The target was the DUF35 domain-containing protein.

Target sequence: MSSPLEYLNADGADEADFEQPMRELFAYRDGDHWRDGIVTGVKRGSDGRAHVQFDGRMWVTTDDIRESTHYIAVLLNPDSTVYAEVITGYHDGAPAELIRDIDLVDGGTNVGTEWRPLDEQAVGTRVRYRYTGTAELEAAEA

Starting binder sequence: LRVIVREHKNNLILHIYWPSGAVVIQDVNLDDYGREDGEIVDIYIYKDKEDKGYGGHPADYYLVVSFKDGKKVFIPLIKPEDLR

The two are predicted to dock like this:
């Protein structure tokens, strides 16, 4: 399968393929700025071009879409259901080797949650991360 | 205050969520702290209540990175006002 953007522009795409958008990440033009968004809808416009909806609201044509420099980190619960999807950047062409969520709670206690890659490679624009633990960390005053 | 840390070997990408609602993205290379080969065993947020200015970098908050050899690096967290 070619890239998701190449698929959207392909002559072979039809209305049936547009009914279930891939939910992939692209950059789209919003005025003078480029934004990252997740595809939530696709339709064929009267101009014969694909029209793509991002984040449930913004419709653009494929001229206003490009590949993102980011990916979707899929953070899994211990039972493998999806906890969250987080848009984040590559470094040297690789996804993060570890994602931590560190929250400093009132009173100086840190709470840290870890995720590590489950997949060796991205599937589309997604990389799954398995939950590897939560801990309270007492060292707010190092 | 909340920090999402994305680790790429010795590079950390910090997404800092300040109580004001502001988000700051800060790229950190541990090589700049002499820790290019160190194994990280812990990461936490430290509030410098006594204004000690760890590592010669005065800041209200640090991300502290602890390594297996027992050494620590104090990374000052960038505030939104510091980006003006």

All structures and outcomes here were predicted by computer, and none was tested experimentally.

The first design changed the binder's I to Q at position 4 and H to L at position 8, both in its first strand. I4 had rested against target D101, while H8 had nestled among target Y90, H91, P95 and A96 and hydrogen-bonded to the backbone of A94. The design ranked far worse than the start, which remained the running best. It could not be placed reliably on the target. Leucine cannot make histidine's side-chain hydrogen bond, but either substitution could have been responsible.

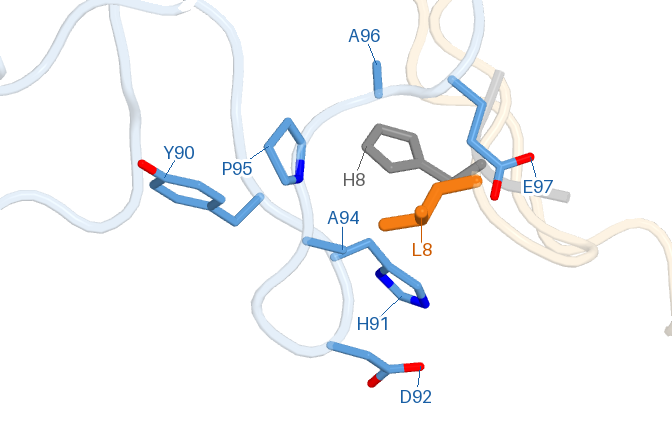
H to L at binder position 8, with the old side chain gray, the new one orange and nearby target residues, including Y90, H91, A94 and P95, blue. These views use one predicted model apiece and draw its polar contacts as dashes; only those that persist from model to model count as bonds in the text.

The second design combined Y to F at position 61 with F to I at position 74. Binder Y61, in the fifth strand, had touched target L104, and F74, in the sixth, had made no consistent contact with the target. Predicted affinity was far lower, and no dependable binding arrangement emerged. Losing the tyrosine hydroxyl or the ring at position 74 may have disturbed the binder's own fold.

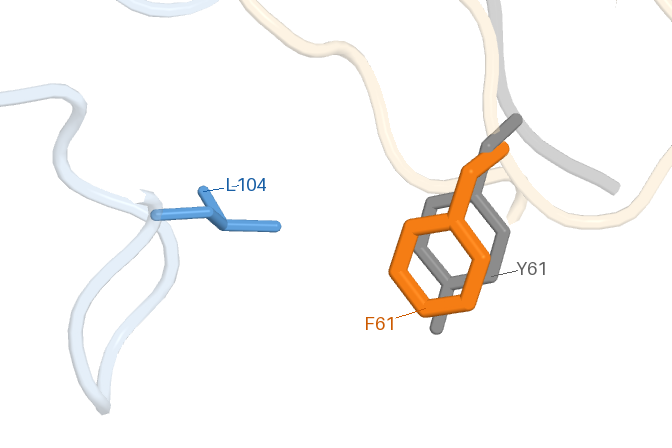
Y to F at binder position 61, beside target L104.

Next came L to Y at position 1 and R to Y at position 2. The backbone of binder L1 had paired with that of target L104, while R2 had lain against target D101 and D103, forming a salt bridge with D101. The pair was predicted to weaken binding greatly, and the binder's placement became uncertain. Removing a positive charge beside these aspartates was a plausible cause, though it was not tested alone.

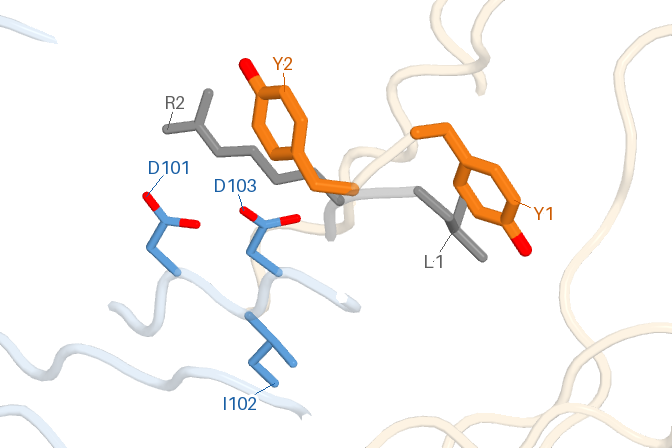
L to Y at binder position 1 and R to Y at position 2, overlaid on the earlier design's pose near target D101, I102 and D103.

Another design carried L to H at position 1 and N to T at position 11. Binder L1 had bonded to target L104 through its backbone, and N11, in the second strand, had touched and hydrogen-bonded to target H91. This design scored below the start. Its modelled complex was too uncertain to show new contacts, although the shorter threonine might have failed to reach H91.

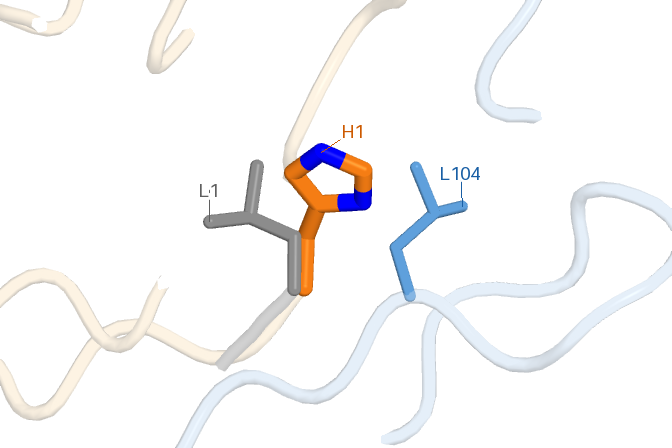
L to H at binder position 1, next to target L104.

The fifth design introduced E to R at position 7 and Y to V at position 44. Binder E7 had paired with the backbone of target E97 and L98 and formed a salt bridge with R100, while Y44, in the fourth strand, had leaned on target N110. The design ranked better and became the running best, with both substitutions carried forward. R7 kept the backbone pairing but bridged to target E97, and binder D42 took over as the partner of target R100. V44 touched target L137 as well as N110, while binder Y46 and K49 lost interactions with target E141. Valine's preference for strands or the rearranged charge pairs could have explained the gain.

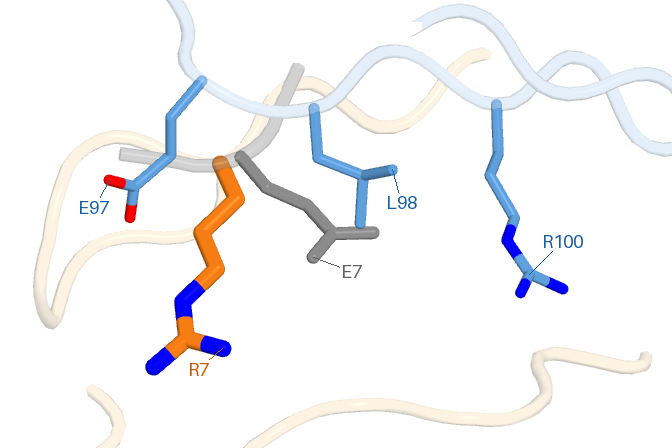
E to R at binder position 7, with target E97, L98 and R100.

A single substitution followed, Y to F at position 46, where the binder's tyrosine had rested on target A140. Predicted affinity was essentially unchanged, and Y46 stayed. Phenylalanine met the same alanine, suggesting that the hydroxyl added little to this nonpolar contact.

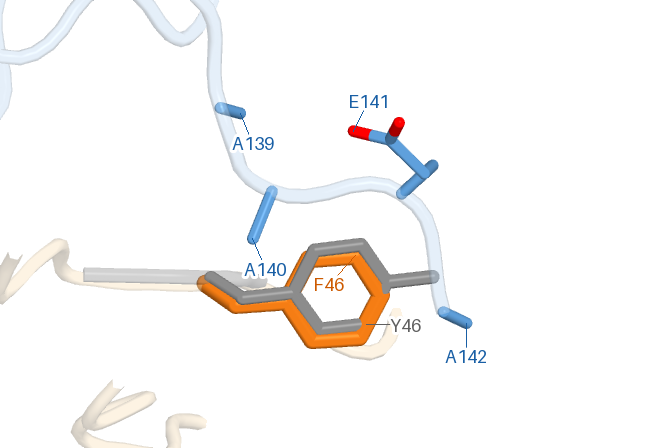
Y to F at binder position 46, near target A139, A140, E141 and A142.

The seventh design changed only H to N at position 8. The histidine had fitted against target loop residues Y90, H91, P95 and A96 and bonded to the backbone of A94. This substitution was predicted to destabilize the complex severely and was not kept. Asparagine hydrogen-bonded to the backbone of target A94 and P95 but packed only against H91, and binder R7 lost its salt bridge to target E97. Hydrogen bonding alone apparently could not replace the fit of the flat histidine ring.

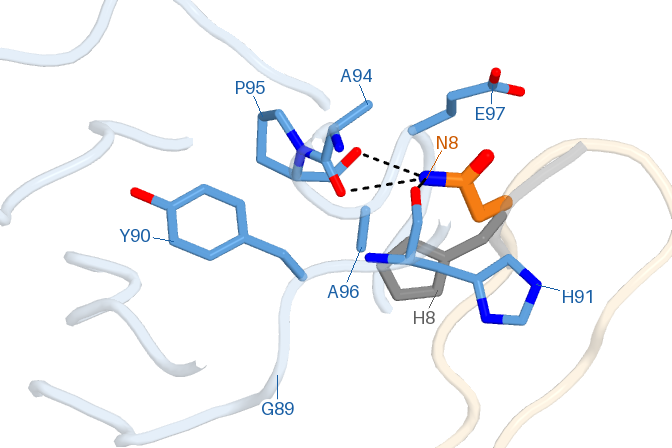
H to N at binder position 8, among target Y90, H91, A94, P95 and A96.

V to W at position 5 was then paired with H to M at position 8. Binder V5 had shared a backbone hydrogen bond with target R100, and H8 had occupied the target loop around H91. The design scored far below the running best and had no trustworthy position on the target. Methionine, like leucine and asparagine, lacks histidine's polar ring, but the bulky tryptophan might also have disrupted the strand pairing.

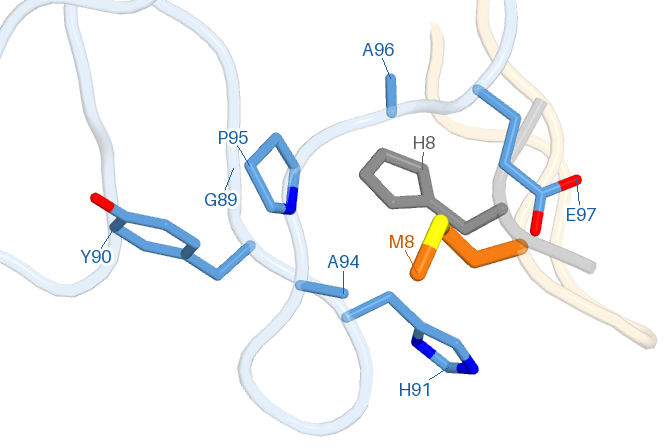
H to M at binder position 8, with target Y90, H91, A94, P95 and A96.

The ninth design made the substitutions I to W at position 4 and R to F at position 6. Binder I4 had touched only target D101, and R6 had contacted and hydrogen-bonded to target T88. Predicted affinity was higher, so both entered the running best. W4 spread across target L75, Y83, V86 and D101, while F6 lay on V86, T88, A96 and I99. In the binder's second strand, I13 now met target G89, and H15 hydrogen-bonded to T88. Covering this largely hydrophobic surface probably helped, although this design could not separate the two rings' contributions.

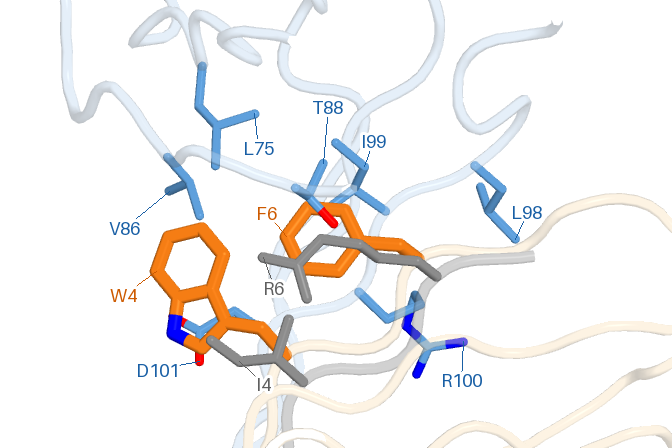
I to W at binder position 4 and R to F at position 6, with target L75, V86, T88, I99 and D101.

The next design combined W to Y at position 4 with R to Y at position 7. W4 had covered target L75, Y83, V86 and D101, while R7 had paired with the backbone of target E97 and L98 and touched L98. It ranked about level with the running best and was set aside. Y4 retained target L75 and D101, and Y7 preserved the backbone pairing while lying against E97 and L98. Binder H8 now packed against target A94 but lost its hydrogen bond there and its contacts with Y90 and P95. The contacts did not explain why these losses were tolerated.

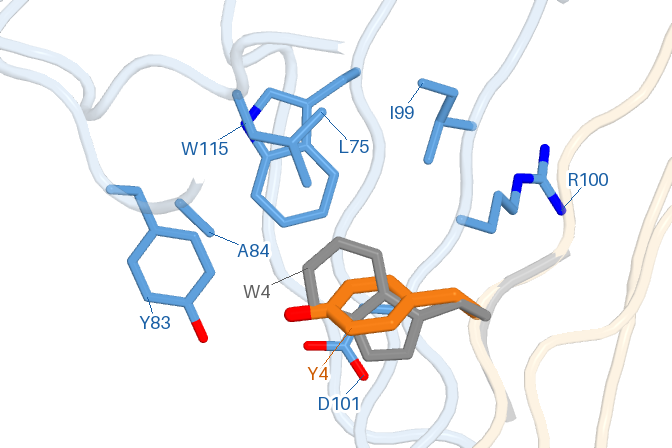
W to Y at binder position 4, near target L75, Y83, I99 and D101.

R to E at position 7 then restored the starting residue at a site where arginine had touched target L98 and paired with the target backbone. The substitution was predicted to strengthen binding and joined the running best. E7 kept the pairing and regained its salt bridge with target R100, which binder I43 also touched again. Charge complementarity probably gave glutamate its advantage, since neither arginine nor tyrosine could offer it to R100. This hinted that V44 had driven the fifth design's gain, though the surrounding residues had since changed.

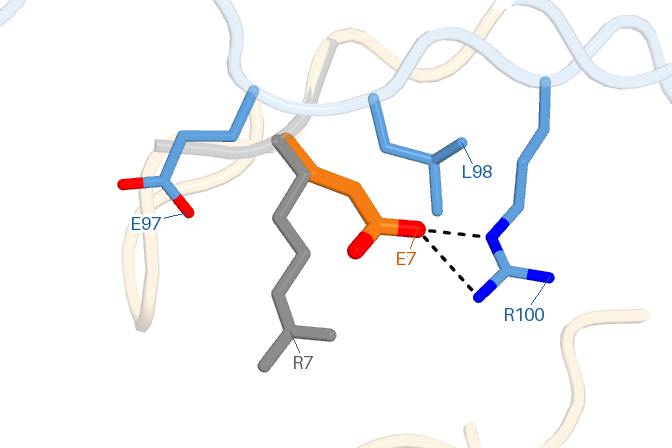
R to E at binder position 7, beside target E97, L98 and R100.

The twelfth design was another reversion, W to I at position 4. Tryptophan had contacted target L75, Y83 and V86 and, in the running best, also hydrogen-bonded to D101. The ranking hardly moved, and W4 was retained. Isoleucine reached only D101, and binder R2 lost its hold on target D103. The large ring therefore seemed dispensable, pointing to F6 as the likelier source of the ninth design's gain.

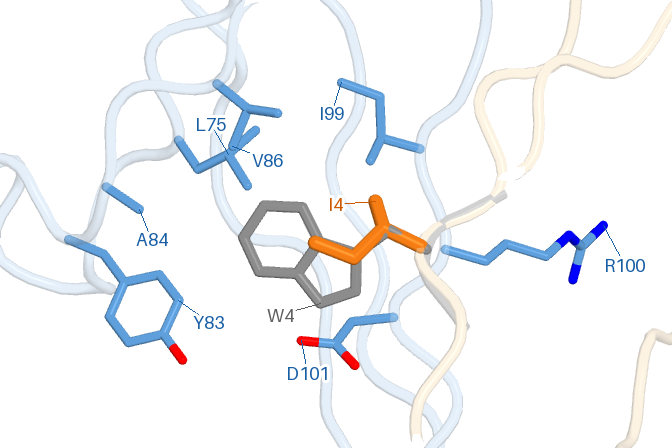
W to I at binder position 4, with target L75, Y83, V86 and D101.

R to N at position 2 came next, together with V to K at position 3. Binder R2 had formed salt bridges with target D101 and D103, and V3 had paired with the backbone of target I102. Predicted affinity was much lower than for the running best. N2 only grazed target D101, I102 and D103, and binder W4 lost its hydrogen bond to D101. K3 kept the backbone bond and lay against I102. The missing salt bridges, a new charge beside a hydrophobic residue, or both could have caused the drop.

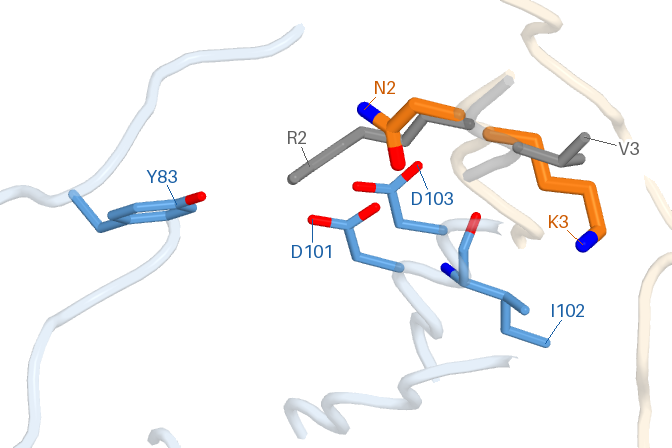
R to N at binder position 2 and V to K at position 3, near target Y83, D101, I102 and D103.

The fourteenth design carried Y to Q at position 17 and I to Y at position 45. Binder Y17 had just brushed target V86, whereas I45 had sat against target I102 and L104 and made a backbone hydrogen bond to N110. The design ranked worse. Q17 made no lasting target contact, and Y45 merely skimmed target L104 and A140. Binder R2 and W4 also shifted, gaining contacts with target Y83 and W115, respectively, while losing others. Tyrosine probably fitted poorly where the compact isoleucine had been, though an effect of Q17 could not be excluded.

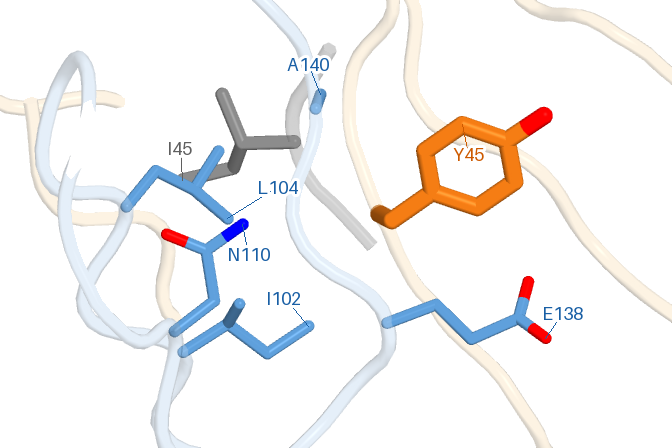
I to Y at binder position 45, among target I102, L104, N110 and A140.

F to Y at position 6 was tried alongside H to F at position 15. Binder F6 had covered target V86, T88, A96 and I99, and H15 had hydrogen-bonded to target T88. Together the substitutions were predicted to destabilize the complex. Y6 kept the same neighbours, but F15 made only glancing contact with target I87 and T88, and contacts shifted at binder W4, E7 and V44. The cost may have come from placing a hydroxyl on a mostly nonpolar surface or from losing histidine's close fit against T88.

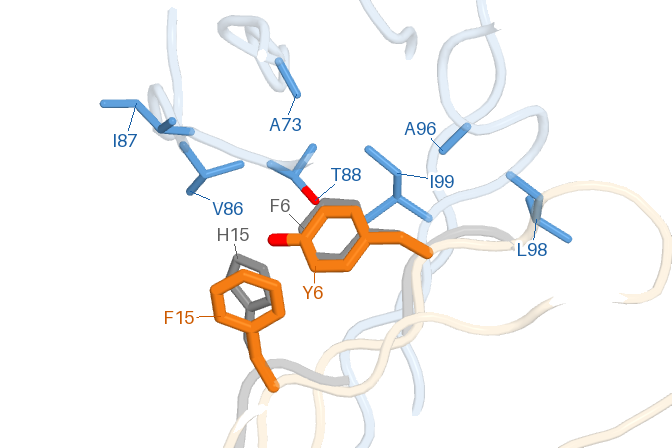
F to Y at binder position 6 and H to F at position 15, with target V86, I87, T88, A96 and I99.

The sixteenth design changed W to R at position 4, where the ring had lain over target L75, Y83 and V86 and bonded to D101. It scored about the same as the running best, which stayed in place. Arginine reached target L75, V86 and I99 and formed a salt bridge with D101. Meanwhile, binder R2 lost its own bridge to D101, E7 its packing against target R100, and H15 its hydrogen bond to target T88. Gains and losses may have cancelled, or this position may simply have been permissive.

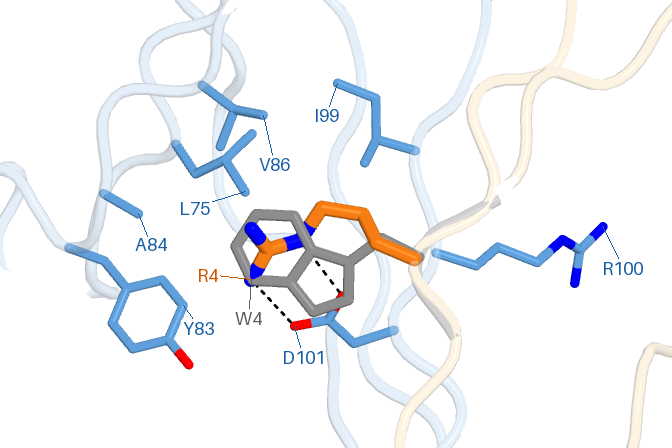
W to R at binder position 4, near target L75, V86, I99 and D101.

The best design overall was the eleventh, which ranked far better than the start and had a confidently predicted interface. It differed from the start by I to W at position 4, R to F at position 6 and Y to V at position 44.

Final binder sequence: LRVWVFEHKNNLILHIYWPSGAVVIQDVNLDDYGREDGEIVDIVIYKDKEDKGYGGHPADYYLVVSFKDGKKVFIPLIKPEDLR

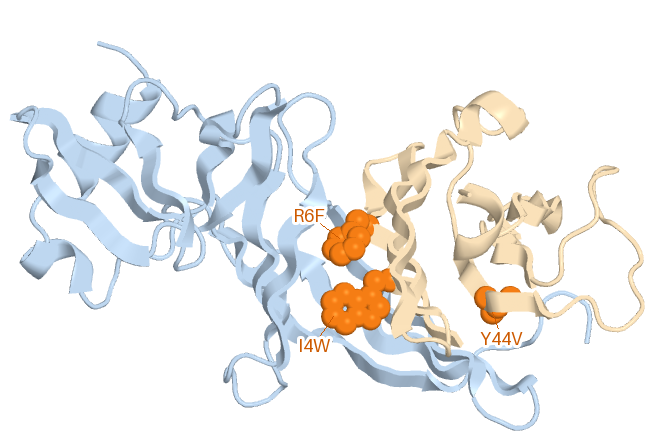
The whole final complex, with the target pale blue, the binder pale orange and the side chains that differ from the start shown as orange spheres.

The predictions favored a binder whose first strand paired, backbone to backbone, with the target stretch from E97 to L104. Along that binder strand, they favored arginine at position 2 facing target D101 and D103, phenylalanine at position 6 over target V86 and I99, glutamate at position 7 opposite target R100, and histidine at position 8 against the target loop around H91. Single substitutions supported the choices at positions 7 and 8, while the others were inferred from paired changes.

Elsewhere in the binder, the better-ranked designs had hydrogen-bonding side chains at N11 and H15 for target H91 and T88, compact hydrophobic ones at V44 and I45, and Y61 beside target L104. Position 4 accepted tryptophan, isoleucine, arginine or, in a paired change, tyrosine, and position 46 accepted tyrosine or phenylalanine. The predictions argued most directly against replacing H8, and more tentatively against removing the positive charge at position 2, putting a bulky ring at position 45, or combining tyrosine at position 6 with phenylalanine at position 15.